A binding site that mixes exposed nonpolar surface with charges of both signs poses a problem of fit: a binder has to cover the former while giving the latter suitable partners or leaving them in water. The target here, a bacterial RNA polymerase alpha subunit C-terminal domain-containing protein, presented such a site to a nanobody. All structures and outcomes below were predicted rather than measured, and real binding may differ.

Target sequence: MSIRTCDRGHTYEKKSDCPTCPICEKERKPERGFLSTLSAPARRALENQGVHSLEELSAYSEKEILKLHGLGKSSIPKLRAALGEKGLTFKD

Starting nanobody: QVQLVQSGGGLVQAGGSLRLSCAASVRGFLHFDFGWYRQAPGKQRELVADITPFSDANYADSGKGRFTISRDNAKNTVYLQMNRLKPEDTAVYYCHAKSRVRPSDEAWGQGTQVTVSS

In silico complex, binder last:
Amino acid sequence: MSIRTCDRGHTYEKKSDCPTCPICEKERKPERGFLSTLSAPARRALENQGVHSLEELSAYSEKEILKLHGLGKSSIPKLRAALGEKGLTFKD
Amino acid sequence: QVQLVQSGGGLVQAGGSLRLSCAASVRGFLHFDFGWYRQAPGKQRELVADITPFSDANYADSGKGRFTISRDNAKNTVYLQMNRLKPEDTAVYYCHAKSRVRPSDEAWGQGTQVTVSS
């Protein structure tokens, strides 16, 4: 049994030859649900702005979101639908 | 919590320039609206400029065309560049911050004096 420390400071037990930190993998995957339905540029635009959840997204209006580089009008229906499924809306 | 530390004020001749800085110790800086306000003696505090998380700036008429608000997301810092200063710009300047995602995360800076001599 060996304990490893990844570049981000997580400690974990190595169970295979996999080079990837499982904590970093878990943190990355759960927050990507609605983001995975977007084009890569749109996903990156939201992530770079710190928007990782629908609750955070709901703090912004559609007009504001459209100002992000890489996020076009075609993304808005998907985002609105995702918000609606959680009982949220864009800021008015 | 939210802490704002201001710098950059002082005394300047009319026509001169100053740059005010507001360093933010906050969680989630990218989600904050920031503003600069000023209060001259005997007057109410008034908005000078504000800036959204997406860097959209708005300006009050008193400084429009002369003042520029900006934010540096890498340094967690907001600036007010003030050019062609007039004696009427003499005031204490305050930065203000409010989080969009945690609205209780709101604060004012300590204030910095700007004095413009004729």

Residues are numbered sequentially along each chain, without an antibody scheme. In the starting model, the binder's loops converged on target Y60. In CDR1, L30 lay against target Q49, while H31 hydrogen-bonded to Y60 and the G50 backbone. In CDR2, P53 and F54 rested on Y60, and D56 paired with target K67. In CDR3, R100 formed a salt bridge with target E64, and V101 touched target E56. Each round mutated the best design so far, called the parent.

## Round 1: P53E, D56N

P53E with D56N ranked far worse than the starting design, which remained the parent. Binder P53 had lain on target Y60 and hydrogen-bonded through its backbone to Q49, while D56 had paired with target K67. The variant could not be placed reliably, so the loss could not be traced to either mutation.

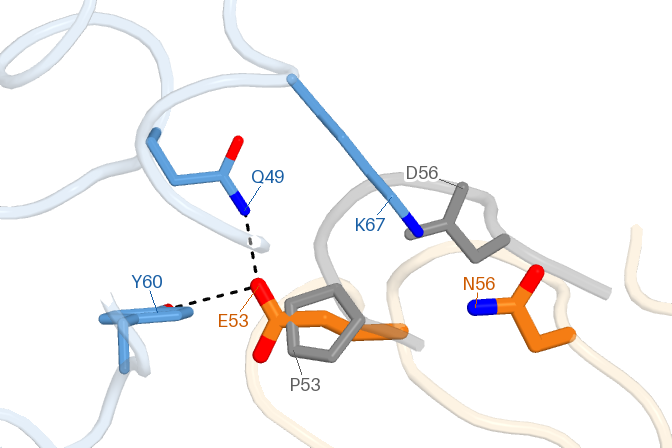
P53E and D56N near target Q49, Y60 and K67, with old side chains gray, new ones orange and target residues blue. Only one of the repeated predictions is pictured each time, with dashes for its possible hydrogen bonds; only those that persist from model to model count as bonds in the text.

## Round 2: L30E, F54V, D56N

L30E, F54V and D56N gave a predicted gain and were carried forward. Binder E30 kept the backbone hydrogen bond to target Q49 without leucine's packing. The smaller V54 also left Q49 but still met target Y60, E64 and L68, and N56 touched K67 without a salt bridge. Binder R100 gained packing against target A59 and K91. Less bulk near Q49 may have let the loops settle better, although no mutation was isolated.

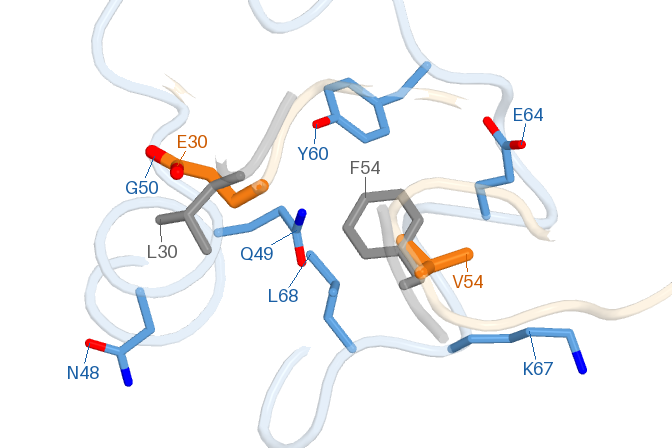
F54V and L30E beside target Q49, Y60, E64 and L68.

## Round 3: E30S, N56D

With E30S and N56D, the modelled interaction became stronger, and this variant became the parent. Binder S30 hydrogen-bonded through its backbone to target Q49 and Y60, and through its hydroxyl to the Q49 backbone. D56 restored the salt bridge to target K67, and binder H31 gained contact with target V51. Serine's short polar side chain, the recovered charge pair, or both could account for the gain.

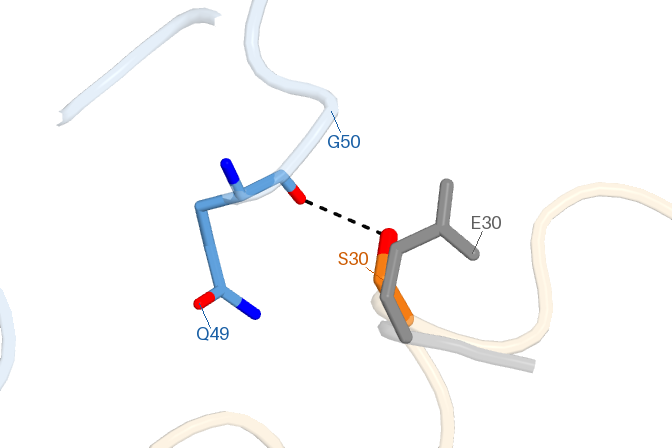
E30S next to target Q49 and G50.

## Round 4: V54W, D56E, V101N

V54W, D56E and V101N brought a large predicted loss and were discarded. No dependable complex emerged. In the parent, V54 sat against target Y60 and E64, where tryptophan may have been too large. The other mutations lengthened the acid facing target K67 and made the contact with target E56 polar.

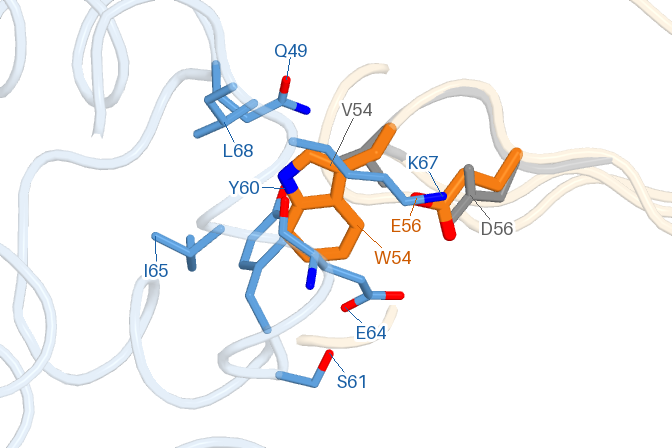
V54W and D56E laid onto the parent's pose, near target Y60, E64 and K67.

## Round 5: P53Y, V54R, D56Q

The combination of P53Y, V54R and D56Q ranked far below the parent, and its position on the target was uncertain. Compact residues on target Y60 had given way to large ones. Removing the binder's acid while adding arginine may also have made CDR2 a poor electrostatic match for target K67.

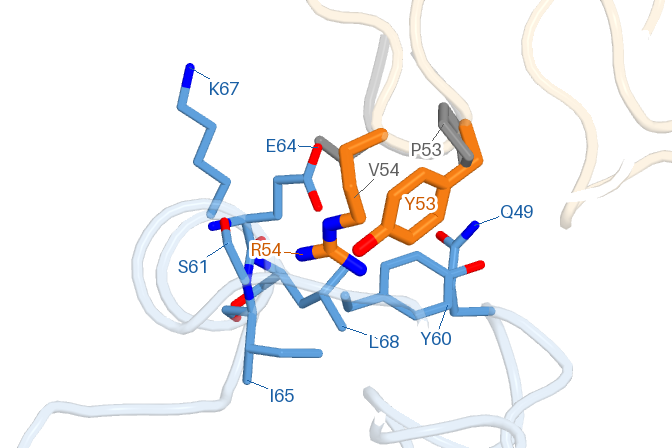
V54R and P53Y superimposed on the parent's pose, with target Q49, Y60, E64 and K67.

## Round 6: V54M, D56A, R100H

V54M, D56A and R100H made the modelled interaction much weaker, leaving no credible arrangement. Alanine could not replace binder D56 in its salt bridge to target K67. Histidine, shorter than arginine and mostly neutral, was unlikely to reproduce the bonds from R100 to target E64 and the A59 backbone. Methionine's share was unknown.

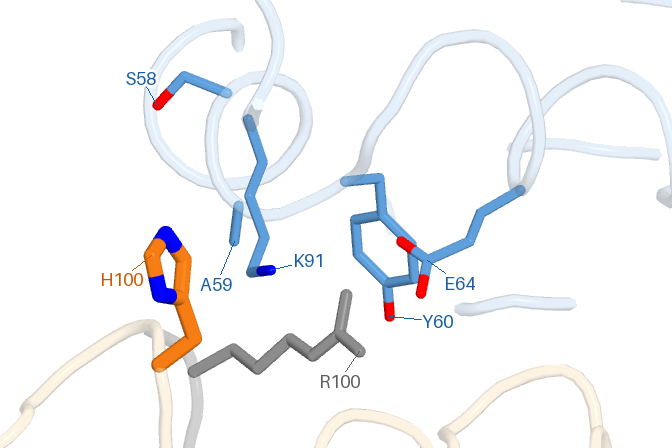
R100H overlaid on the parent's pose, near target A59, E64 and K91.

## Round 7: P53E, V101I

Pairing P53E with V101I produced a large predicted loss, with no trustworthy placement. Isoleucine only modestly enlarged the binder residue facing target E56, whereas glutamate replaced a rigid ring on target Y60 with a flexible charge. Together with round 1, this cast suspicion on P53E, though neither round tested it alone.

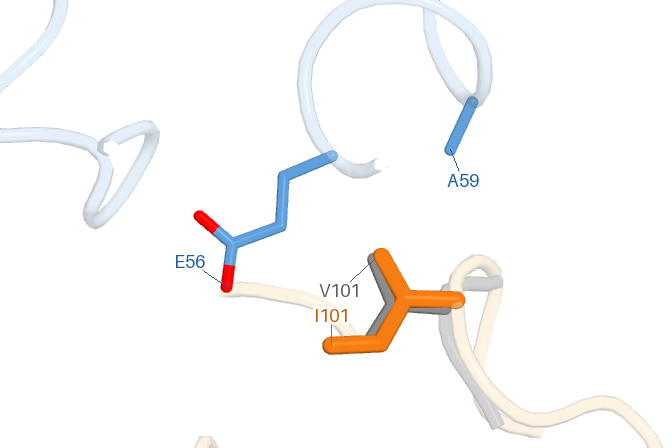
V101I laid onto the parent's pose, beside target E56 and A59.

## Round 8: D56Q, R100E, V101N

A variant carrying D56Q, R100E and V101N ranked far worse. Its geometry was unresolved, but the parent's contacts suggested a reason: glutamine removed the charge complementing target K67, and glutamate at binder position 100 would have faced the like-charged target E64.

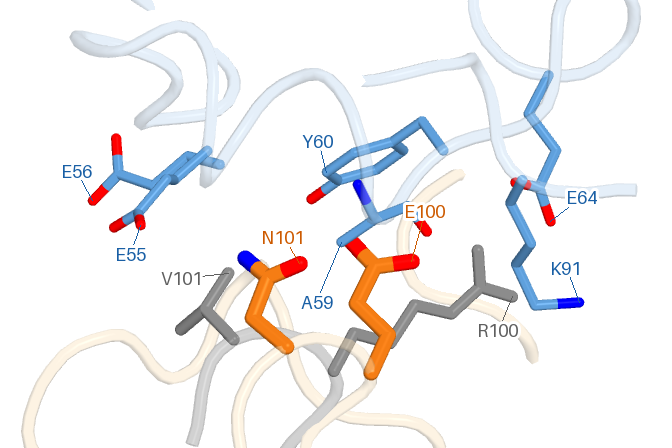
R100E and V101N on the parent's pose, with target E56, A59, E64 and K91.

## Round 9: H31Y, P53L

After H31Y and P53L, the modelled interaction weakened sharply and no convincing complex remained. Binder H31 had nestled among target G50, V51, E56 and Y60, hydrogen-bonding to Y60 and the G50 backbone. The longer tyrosine may not have matched that geometry, although the loss of proline could also have mattered.

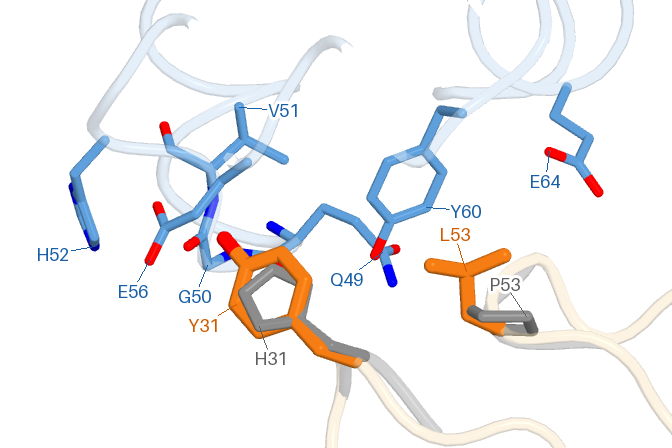
H31Y and P53L superimposed on the parent's pose, among target Q49, G50, V51, E56 and Y60.

## Round 10: T52N, V54Y, V101L

T52N, V54Y and V101L together ranked far worse and could not be positioned with confidence. Binder T52 had only grazed target E64. The other mutations enlarged valines already in contact, V54 with target Y60 and E64 and V101 with target E56, so crowding was a plausible cause.

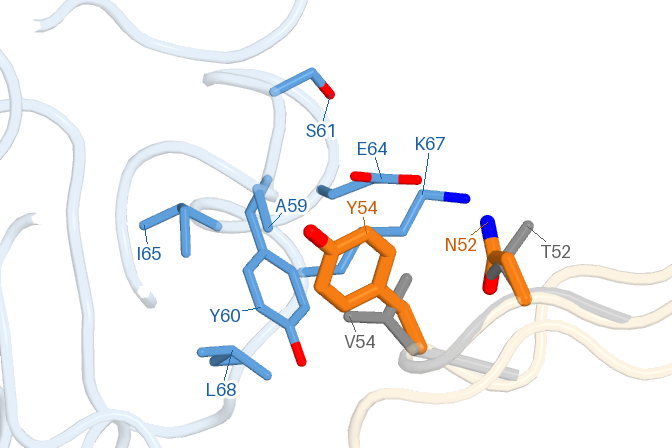
V54Y and T52N overlaid on the parent's pose, near target Y60, E64 and L68.

## Round 11: S30Y, T52K, P53F

S30Y, T52K and P53F led to a large predicted loss. Binder Y30 leaned on target Q49 without serine's hydrogen bonds, and K52 found no stable partner. F53 spread across target Q49, Y60, E64 and L68 but lacked the backbone bond to Q49, while binder V54 lost its contacts. The new ring appeared to displace its neighbour, trading established interactions for different packing.

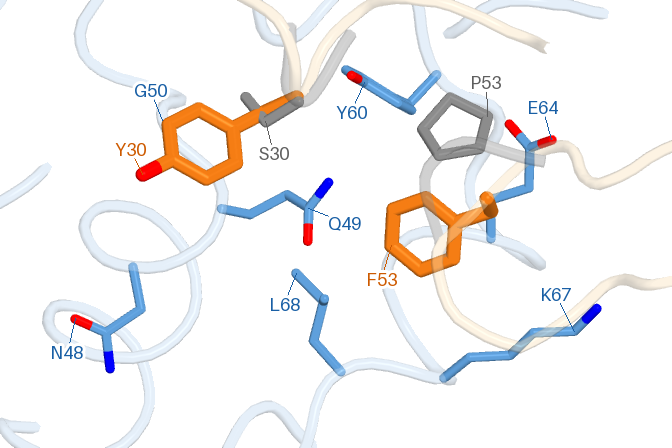
P53F and S30Y near target Q49, Y60, E64 and L68, with the parent laid onto the new pose.

## Round 12: T52R, R100K, V101D

The modelled interaction was far weaker with T52R, R100K and V101D, and no reliable structure resulted. Aspartate at binder position 101 would have brought a negative charge up to target E56. Lysine kept the charge of R100 but lacked its branched hydrogen-bonding group, and arginine added bulk at the interface's edge. Any of these might have contributed.

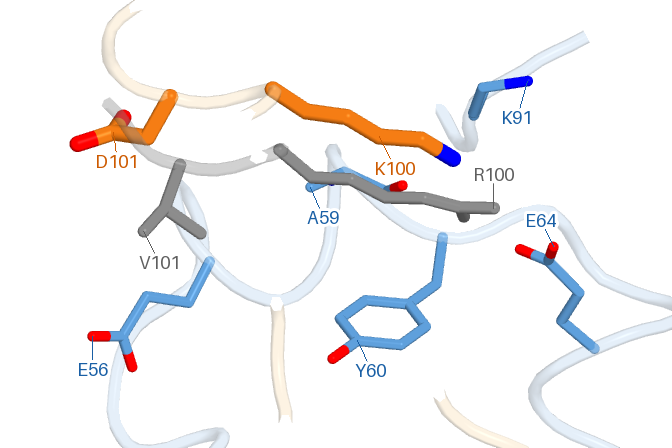
R100K and V101D laid onto the parent's pose, with target E56, A59 and E64.

## Round 13: V54F, V101F

V54F and V101F ranked far worse than the parent. Both rings reached further than the valines, F54 adding target Q49 and L68, and F101 adding target A59 and Y60. Elsewhere, however, binder S30 lost its backbone bond to Y60, H31 its contact with target V51, and R100 its packing on A59. The extra bulk seemed to disturb the fit of the surrounding loops.

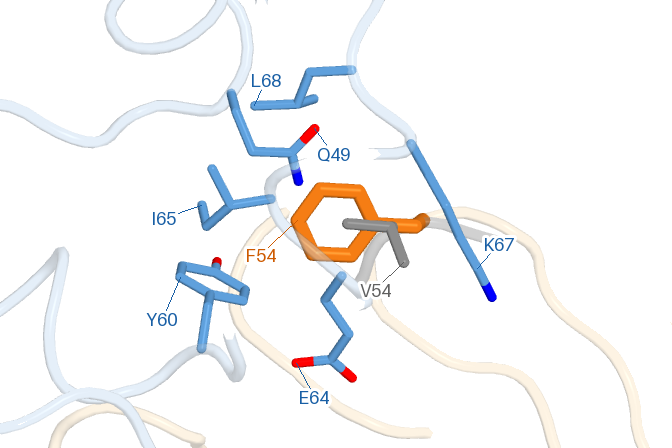
V54F against target Q49, Y60, E64 and L68.

## Round 14: V54F, R100K

Combining V54F with R100K caused a large predicted loss. Binder F54 again reached target Q49 and L68, and S30 again lost its bond to target Y60. K100 preserved the salt bridge to target E64 and lay on Y60, but made no hydrogen bond to the A59 backbone, suggesting that charge was only part of arginine's role.

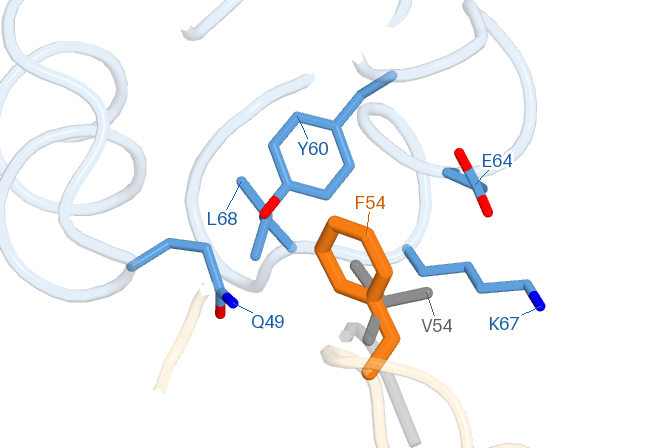
V54F amid target Q49, Y60, E64, K67 and L68.

## Round 15: P53L, V54L

P53L and V54L left the modelled interaction much weaker. Binder L53 retained proline's contacts, while L54 moved off target Y60 to touch Q49 and K67 as well as E64. Binder D56 no longer packed against K67, and S30 lost its bond to Y60. Even modest enlargement may have unsettled CDR2, as may the loss of proline's rigidity.

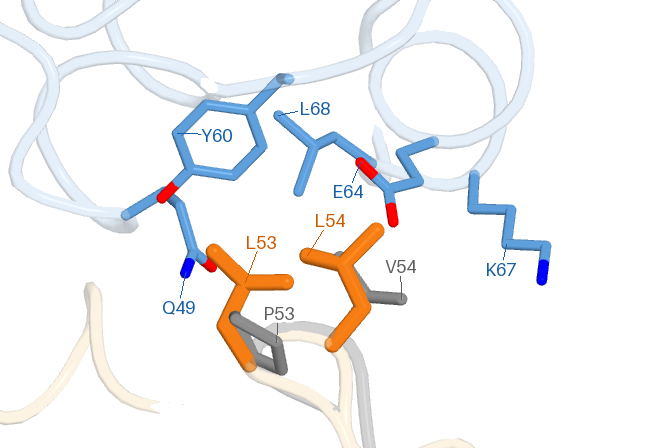
V54L and P53L near target Q49, Y60, E64 and K67, with the parent superimposed on the new pose.

## Round 16: P53A, R100Y

P53A with R100Y fell far below the parent in rank and yielded no well-defined complex. Tyrosine at binder position 100 could not form a salt bridge with target E64. Alanine offered target Y60 less surface than proline and probably loosened the loop, but the effects were inseparable.

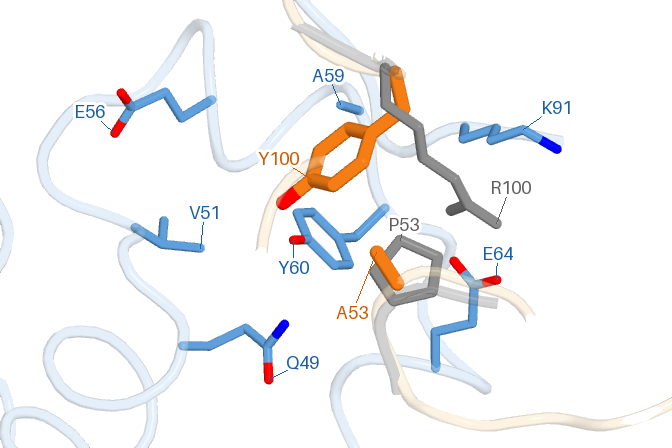
R100Y and P53A overlaid on the parent's pose, with target Q49, A59, Y60 and E64.

## Round 17: S30W, V54L, D56E

S30W, V54L and D56E resulted in a large predicted loss. Binder W30 lay on target Q49 and G50 and kept its backbone bond to Q49, but lacked serine's other hydrogen bonds. L54 extended to target Q49 and L68, and E56 of the binder maintained the salt bridge to target K67. Broader packing apparently did not compensate for the lost polar contacts.

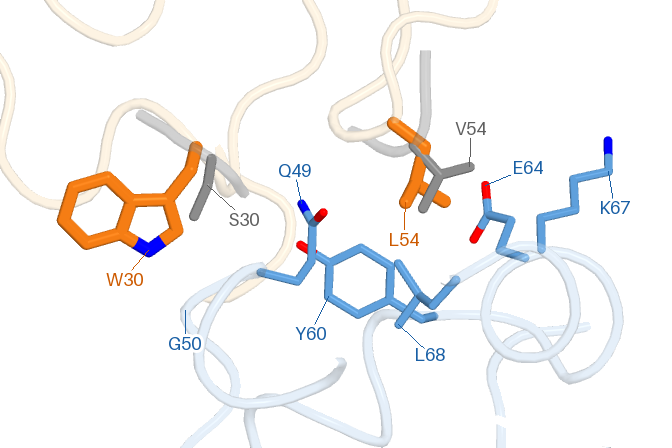
V54L and S30W beside target Q49, G50, Y60 and L68.

## The final design

The best design came from round 3 and ranked far better than the starting nanobody, from which it differed by L30S and F54V.

Final nanobody: QVQLVQSGGGLVQAGGSLRLSCAASVRGFSHFDFGWYRQAPGKQRELVADITPVSDANYADSGKGRFTISRDNAKNTVYLQMNRLKPEDTAVYYCHAKSRVRPSDEAWGQGTQVTVSS

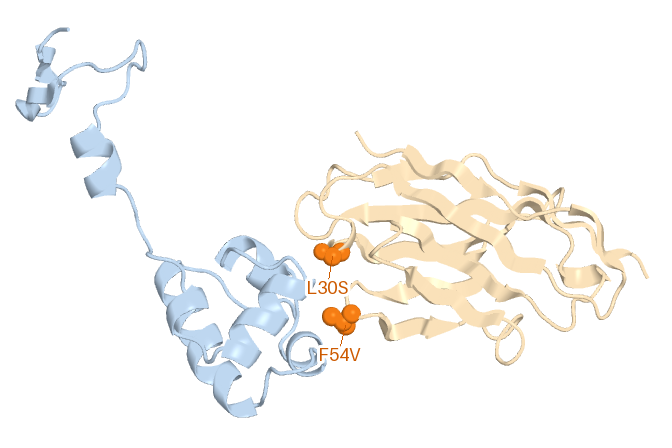
The final complex, with the target pale blue, the binder pale orange and the side chains changed by L30S and F54V as orange spheres.

The predictions favored compact residues around target Q49 and Y60, flanked by complementary charges. In CDR1, this meant a small hydrogen-bonding serine at position 30 and a histidine at 31 linking target G50 and Y60. In CDR2, it meant proline at 53 and valine at 54 against Y60, with aspartate at 56 facing target K67, although round 2 improved without that salt bridge. In CDR3, arginine at 100 engaged both target E64 and the A59 backbone, despite the nearby positive charge of target K91, and valine at 101 rested on target E56.

Because mutations always came in combination, these preferences remained inferences. The predictions argued against replacing binder P53 or R100, placing acids opposite target E56 or E64, and enlarging the side chains at 30, 54 or 101. Where larger residues could be modelled, they often touched more of the target, but the designs lost hydrogen bonds at binder position 30 and ranked far worse.